An isoleucine on a strand of the target sits at the heart of this site, offering a binder both its backbone for hydrogen bonding and its side chain for nonpolar contact. The target is a TubC N-terminal docking domain-containing protein from Desulforamulus reducens, possibly just one domain of it, and the binder is a 67-residue minibinder. All structures and outcomes here come from computation, not experiment.

Target sequence: MVKEMEITELLARARSIEINISPRDGQINISMPWDINSVPDPAKEILREIKKNRSQLMGYFALNSNPVDIKLLINALKLQGVRIAPDNNTGFKMFITKDAPGRCNGTAIKLINLLNYHRHMVIDYLAVQGEKQQPG

Starting binder: PYLEMHFPENEEDFERLLREFKEAAESGFSKEEVKSLFEFIKKIIEVFAKNNNFSIESIYPLLEKLQ

Backbone model:
């Protein structure tokens, strides 16, 4: 709850100075009107906050995407300490690091619930990715 | 280190998960990390039980023995 309020406030602050943050290709995309050499100091502060809150931003966009964005969902879980991989018997499996509980107690659970709700799409996505070879 | 986990489809899968959790907990995690990971895993199992109409009552006694 508190993190959700901070994220929507960050998005509003960014938009107020023409920094637009959106999901693209499973990642956070940032659009702004300045070249890297001409970024104003207030914009540098917002960019720093975006970097600091990347995990929360990814989780926010994954939870609020319509339609669901499976690539973003998997990448958001990775930032929470949960990696998703294909499994021949069950479709997919999870690798949970010891850091997962400490990073985000509630957000990771919400993301996992969403992943399971859309498990058919997750399985299809992973089957296609298996043909492309995922580096570790 | 990390814990490998499959969504259990039956009680035998759940028992295998608990064994793997105990082995992982004994090999690379502090007591605080084990407690945090256990609470996290318990929430995941509750999601599984809800989605598959599994009885949570059969699961909790097994979870308590991991403490």
């Amino acid at each position: 709850m508190v993190k959700e309020m901070e994220i929507t406030e960050l998005l509003a602050r960014a938009r107020s100075i023409e920094i637009n943050i959106s999901p693209r290709d499973g990642q956070i995309n940032i659009s702004m009107p300045w070249d890297i050499n001409s970024v104003p100091d207030p914009a540098k502060e917002i960019l720093r906050e975006i970097k600091k809150n990347r995990s929360q931003l990814m989780g926010y966009f994954a939870l609020n995407s319509n339609p669901v964005d499976i690539k973003l969902l998997i990448n958001a879980l990775k930032l929470q300490g949960v990696r998703i991989a294909p499994d021949n018997n069950t479709g997919f499996k999870m690798f949970i690091t010891k850091d997962a509980p400490g990073r985000c107690n509630g957000t990771a659970i919400k993301l996992i619930n969403l992943l399971n709700y859309h498990r058919h799409m997750v399985i299809d996505y992973l089957a296609v990715q298996g043909e492309k070879q995922q580096p570790g | 280190p990390y814990l490998e986990m499959h969504f259990p489809e039956n009680e035998e899968d759940f028992e295998r998960l608990l064994r793997e959790f105990k082995e992982a907990a004994e090999s690379g995690f502090s007591k605080e990390e084990v407690k945090s990971l256990f609470e996290f895993i318990k929430k995941i199992i509750e999601v599984f039980a809800k989605n598959n109409n599994f009885s949570i009552e059969s699961i909790y006694p097994l979870l308590e023995k991991l403490q």

That isoleucine is Ile96. The binder's first strand pairs with the target's through backbone hydrogen bonds, Leu3 to Ile96 and Met5 to Met94, while its second helix lies against the target's Pro101, Ile109 and Ile112. Throughout, residues numbered above 80 are the target's and the rest are the binder's.

Trial 1 makes two changes, F29E and V47Y, and this variant is predicted to engage the target less strongly than the starting design, which stays. The loop residue Phe29 rests against the target's Lys98, and the helical Val47 against Asn113. The variant has no reliable modelled placement, so its contacts are unknown. Losing a ring beside the lysine or crowding the asparagine could each be responsible.

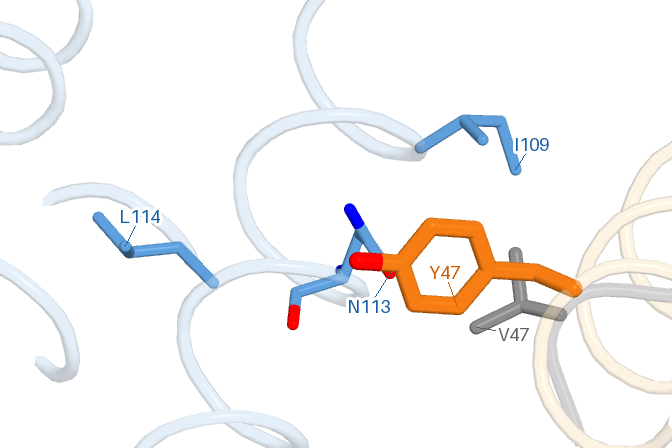
V47Y laid onto the earlier design's pose near Ile109, Asn113 and Leu114, with the old side chain gray, the new one orange and target residues blue. These views use one predicted model apiece and draw its polar contacts as dashes; the text goes by what most predictions agree on, which may be fewer bonds.

Trial 2 combines P1N, L37M and K43E, which as a set appear binding-neutral in the prediction and are not kept. At the binder's tip, Asn1 makes a backbone hydrogen bond with Lys98, which proline only grazes. On the helix, Met37 reaches Ile96 as well as Pro101, and position 43 touches Ile109 with either charge. Phe40 loses Val82 and Ala100, perhaps offsetting the gains.

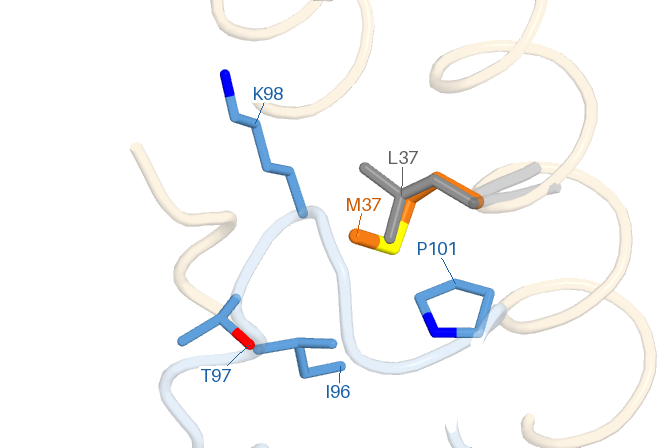
L37M beside the target's Ile96, Thr97, Lys98 and Pro101.

Trial 3 tests Y2P, and the modelled complex is likely looser than with the starting design, which remains the best design so far. Tyr2 lies on the binder's strand against the target's Phe95 and Thr97, but the proline variant cannot be placed with confidence. Proline removes the aromatic surface and restricts the backbone, and either could weaken strand pairing.

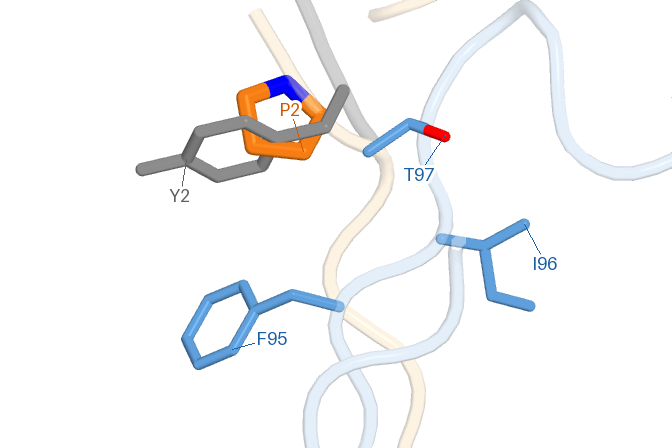
Y2P near the target's Phe95, Ile96 and Thr97.

Trial 4 pairs M5F with F48Y. Predicted engagement likely intensifies, and this becomes the best design so far. Phe5 keeps methionine's backbone bond to Met94 and its contacts with Met94 and Ile96, now using a rigid ring that may fill this nonpolar patch better. On the helix, Tyr48 brushes Asn113 and Asn116, where phenylalanine has no lasting contact. The credit cannot be divided between them.

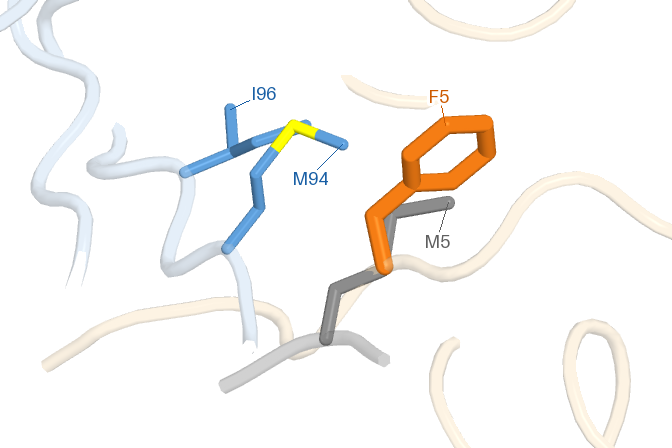
M5F beside the target's Met94 and Ile96.

Trial 5 introduces F7I and E33Y, and the variant is predicted to engage far less strongly than the best design so far, so both are dropped. Phe7, just beyond the binder's strand, spans the target's Met94, Ile112, Asn113 and Asn116, while the helical Glu33 forms a salt bridge with Lys98. No dependable pose emerges. Isoleucine has less reach and tyrosine has no negative charge, so both are suspects.

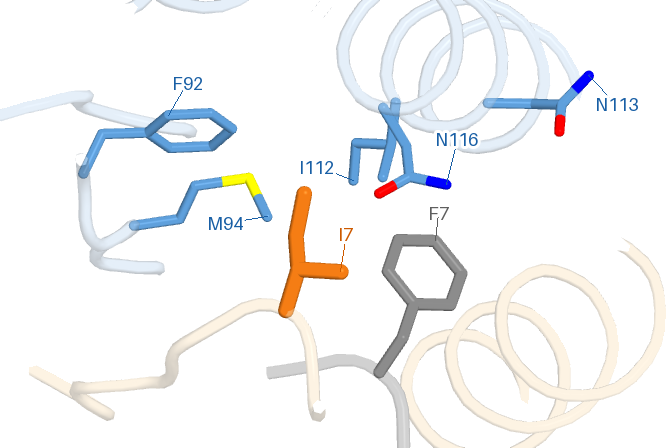
F7I among the target's Phe92, Met94, Ile112, Asn113 and Asn116.

Trial 6 alters the binder's second helix with S36N, L37I and F40Y. Together they appear to disfavor predicted binding and are set aside. Asn36 still touches Pro101, but Ile37 loses leucine's contact with Ile96. Tyr40 keeps Ile96, Ala100, Pro101 and Ile109 while giving up Ala108 and Ile112. A hydroxyl may fit poorly in so nonpolar a pocket, though this trial does not isolate it.

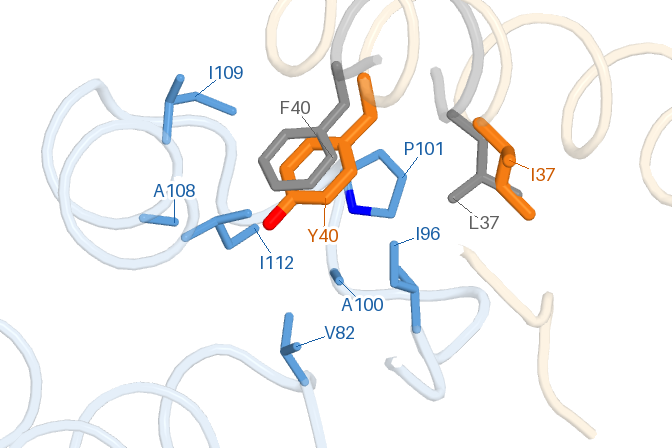
F40Y and L37I near the target's Ile96, Pro101, Ala108, Ile109 and Ile112.

Trial 7 shortens two strand side chains with Y2S and L3A. The computed complex is likely looser than with the best design so far, and neither is kept. Ala3 preserves the backbone bond to Ile96, but Ser2 only skims the Phe95 that tyrosine rests on. The binder's helix also loses contacts with Ala100, Ile109 and Ile112. Backbone pairing seems to need support from side chains.

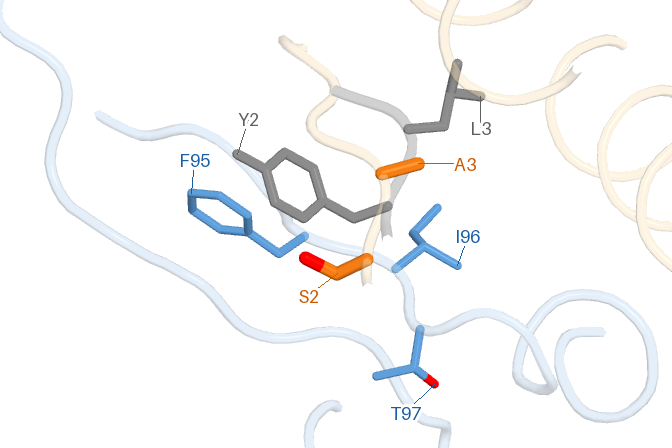
L3A and Y2S along the target's Phe95, Ile96 and Thr97.

Trial 8 brings F5L together with F40Y. Predicted engagement likely fades sharply, and the pair is discarded. Both of the binder's phenylalanines touch Ile96, one from the strand and one from the helix, and the variant has no trustworthy placement. Removing one ring and adding a hydroxyl to the other may disturb the same nonpolar cluster from two sides.

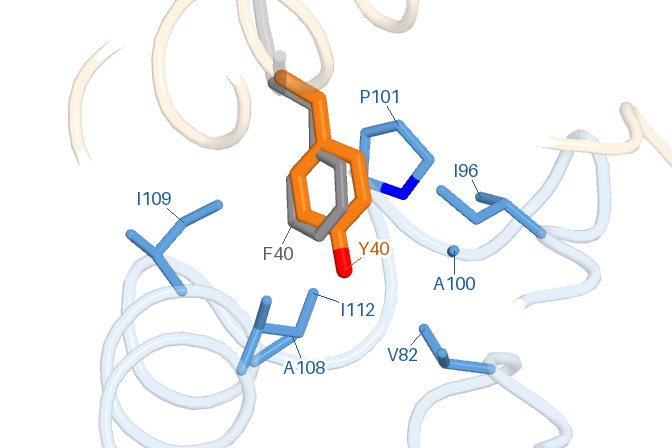
F40Y among the target's Ile96, Ala100, Pro101, Ala108, Ile109 and Ile112.

Trial 9 makes the single change I44N, and the variant is predicted to engage far less strongly than the best design so far, which stands. Ile44 sits one helical turn beyond Phe40, against the target's Ile112. With asparagine, no convincing pose is found. An amide gives up hydrogen bonds to water when buried, and an isoleucine neighbor offers none in return, which plausibly explains the loss.

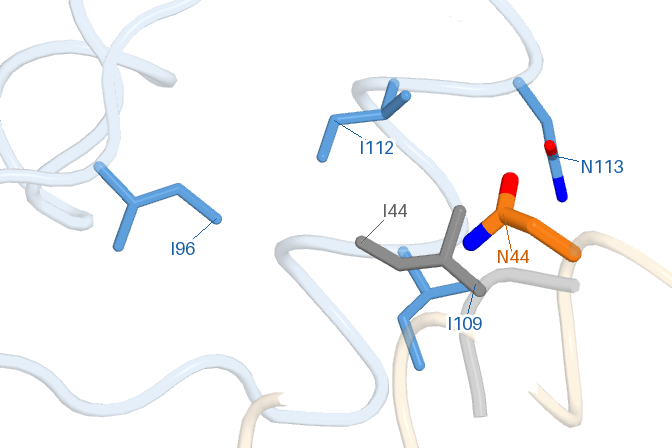
I44N near the target's Ile96, Ile109, Ile112 and Asn113.

Trial 10 groups K35E, L37F and Y48F, all on the second helix. Taken together, they appear to disfavor modelled binding and are not retained. Position 35 has no steady contact with either charge. Phe37 adds Thr97 and Lys98 to leucine's Ile96 and Pro101, while Phe48 brushes Asn116 but no longer Asn113. These contacts do not clearly explain the result, and touching more residues need not mean fitting better.

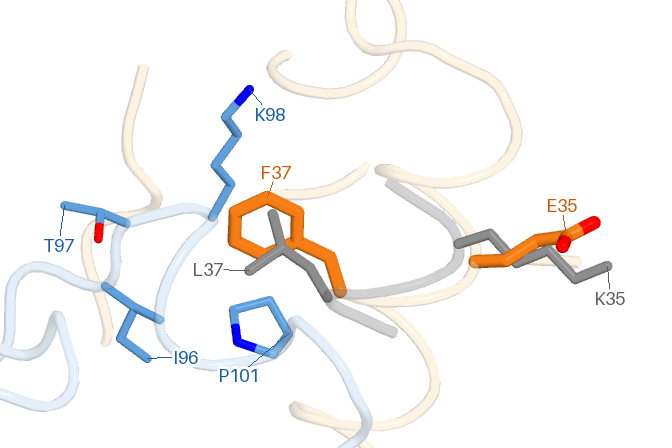
L37F and K35E, with the target's Ile96, Thr97, Lys98 and Pro101.

Trial 11 combines E9S and S36E. The predicted complex is likely tighter, making this the best design so far. Position 9, in a binder loop, has no lasting target contact before or after, and the helical Glu36 only grazes the Pro101 that serine rests against. The contacts leave the gain unexplained, although moving a negative charge toward the region around Lys98 might contribute.

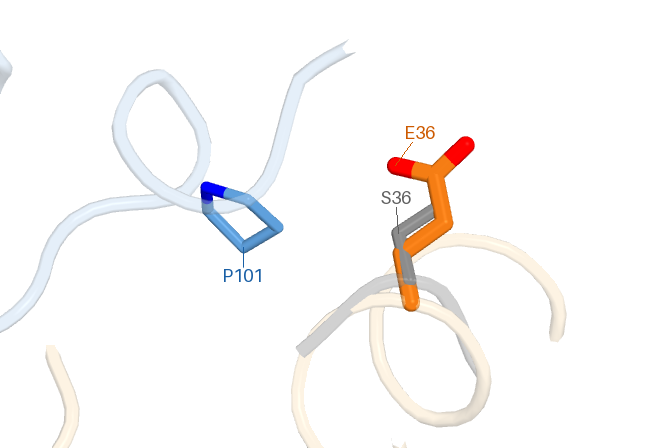
S36E beside the target's Pro101.

Trial 12 tries I44R with N51H. Computed engagement likely falls away steeply, and neither change is carried forward. In the best design so far, Ile44 meets both Ile109 and Ile112, while Asn51, farther along the helix, scarcely reaches Asn113. The variant cannot be positioned reliably. A long, charged arginine probably suits this spot as poorly as asparagine does, though the histidine may share the blame.

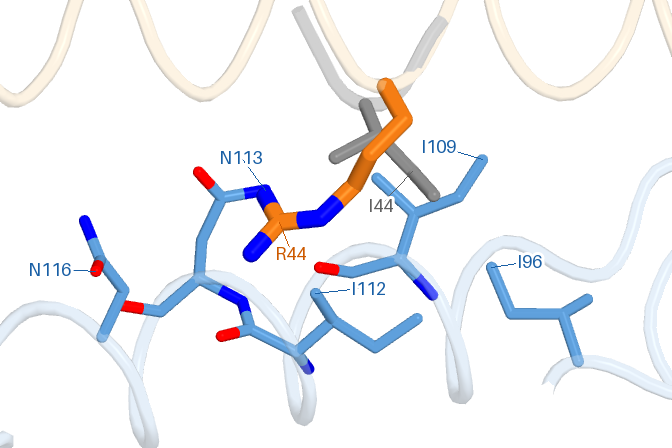
I44R laid onto the earlier design's pose near the target's Ile109, Ile112, Asn113 and Asn116.

Trial 13 revisits Y2P, L37M and K43E in combination. The variant is predicted to engage less strongly than the best design so far and is left behind. This time Pro2 can be placed, touching Phe95 and Thr97 as tyrosine does. Met37 adds Ile96, and Glu43 keeps Ile109. Since those two belong to the neutral set in trial 2, and proline alone costs predicted binding in trial 3, proline is the likeliest cause.

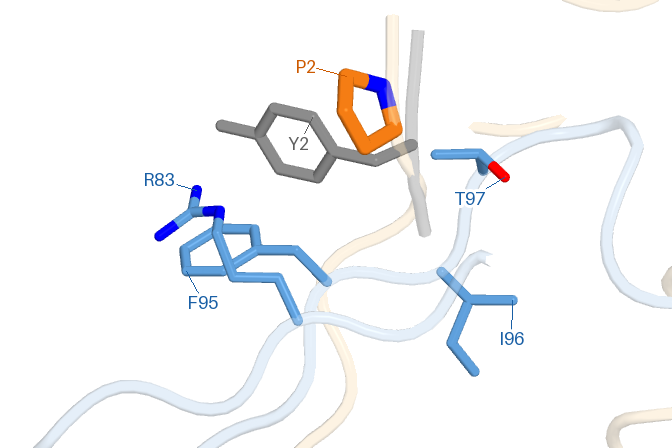
Y2P near the target's Arg83, Phe95, Ile96 and Thr97.

Trial 14 makes F29W, L37M and L62I. As a group they appear to favor predicted binding and give the new best design so far. Trp29 keeps the loop's contact with Lys98, offering a broader ring to the lysine's hydrocarbon stem. Met37 extends from Pro101 to Ile96 and Lys98, and Pro1 gains a backbone bond to Lys98. Position 62, on the third helix, stays clear of the target. A snugger fit around the lysine may explain the gain, but no one change can claim it.

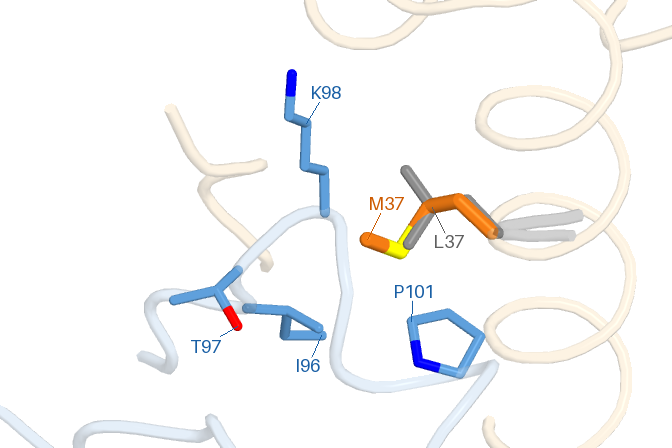
L37M against the target's Ile96, Thr97, Lys98 and Pro101.

Trial 15 pairs E33P with F40I. The modelled complex is likely far looser than with the best design so far, so both are rejected. Glu33 supplies the salt bridge to Lys98, and Phe40 touches Ile96, Pro101, Cys104, Ala108, Ile109 and Ile112. The variant yields no credible pose. Proline removes the charge and may distort the helix, while isoleucine probably cannot fill the space a ring occupies.

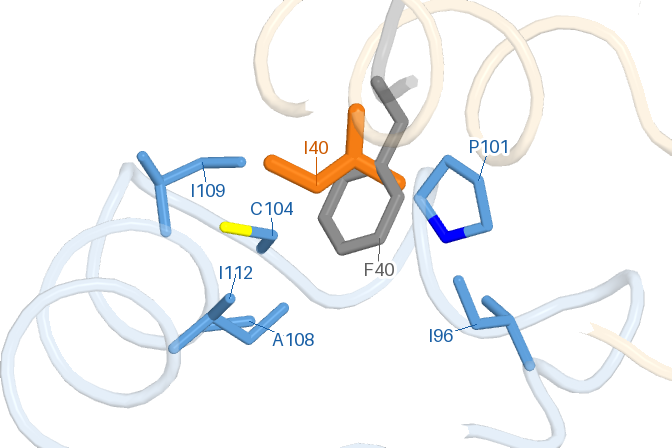
F40I laid onto the earlier design's pose among the target's Ile96, Pro101, Cys104, Ala108, Ile109 and Ile112.

Trial 16 tests E4Y alone. Predicted engagement likely fades, and the glutamate stays. On the binder's strand, both residues lie against the target's Lys93 and Phe95, but only glutamate forms a salt bridge with Lys93. With the same neighbors touched, the lost charge pairing is the simplest explanation.

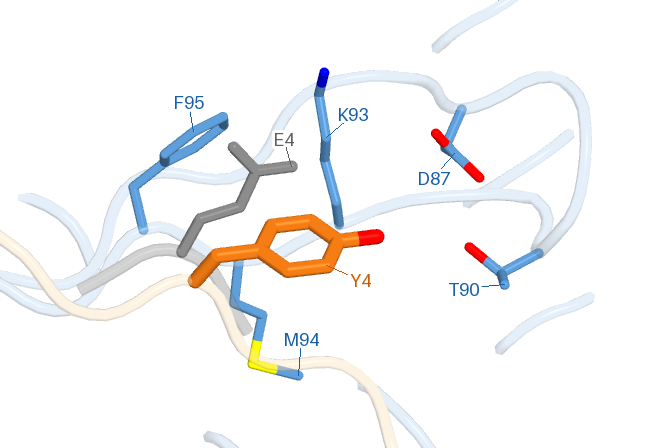
E4Y near the target's Asp87, Thr90, Lys93, Met94 and Phe95.

Trial 17 combines P1N and W29Y, and the variant is predicted to engage far less strongly than the best design so far, which is retained. Asn1 lacks proline's backbone bond to Lys98 and only skims that region, while Tyr29 still touches the lysine. Glu33 loses close packing with Lys98, and Phe5 loses Ile96. Asn1 does make the backbone bond in trial 2, so its effect may depend on its surroundings, including the ring at position 29.

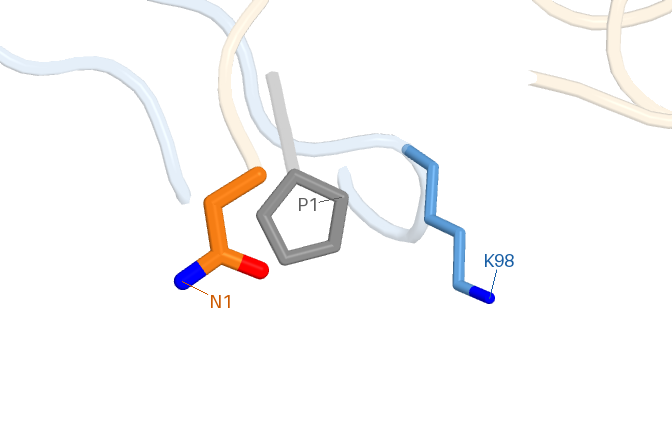
P1N beside the target's Lys98.

Trial 18 makes I45M, which on its own appears to favor predicted binding and is kept. Neither side chain at this second-helix position has a steady target contact. Elsewhere, Leu3 now rests on Ile96 and Gly28 makes a backbone hydrogen bond to Lys98, while His6 loses contact with Lys93 and Met37 with Lys98. The effect is presumably indirect, perhaps through repacking within the binder.

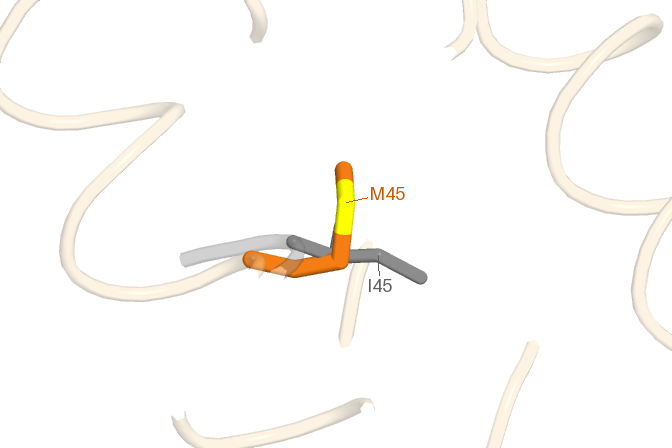
I45M, with no target residue close enough to be drawn.

This variant is the best overall, carrying M5F, E9S, F29W, S36E, L37M, I45M, F48Y and L62I. It is predicted to bind far more strongly than the starting design, with a confidently modelled interface.

Final binder: PYLEFHFPSNEEDFERLLREFKEAAESGWSKEEVKEMFEFIKKIMEVYAKNNNFSIESIYPILEKLQ

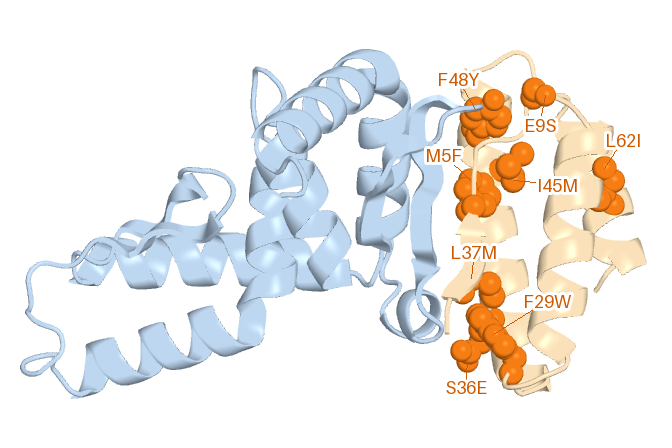
The whole final complex, with the target pale blue, the binder pale orange and side chains that differ from the start as orange spheres.

The predictions favor a binder that pairs a strand with this target's, using the backbone at positions 3 and 5 to bond with Ile96 and Met94. That strand does best with tyrosine at 2 against Phe95 and glutamate at 4 opposite Lys93. Nonpolar side chains cover the patch from Met94 and Ile96 to Ile109 and Ile112: phenylalanines at 5, 7 and 40, methionine at 37 and, with the clearest evidence, isoleucine at 44. Around the target's Lys98, the favored arrangement is a broad ring at 29, glutamate at 33 and backbone bonds from Pro1 and Gly28, though these are never tested singly.

The predictions argue against proline at 2, losing the charge at 4, and polar or charged side chains at 44. Less certainly, since other changes come with them, they discourage shrinking the phenylalanines or adding a hydroxyl at 40. They also leave room for gains away from the contact surface, as methionine at 45 suggests.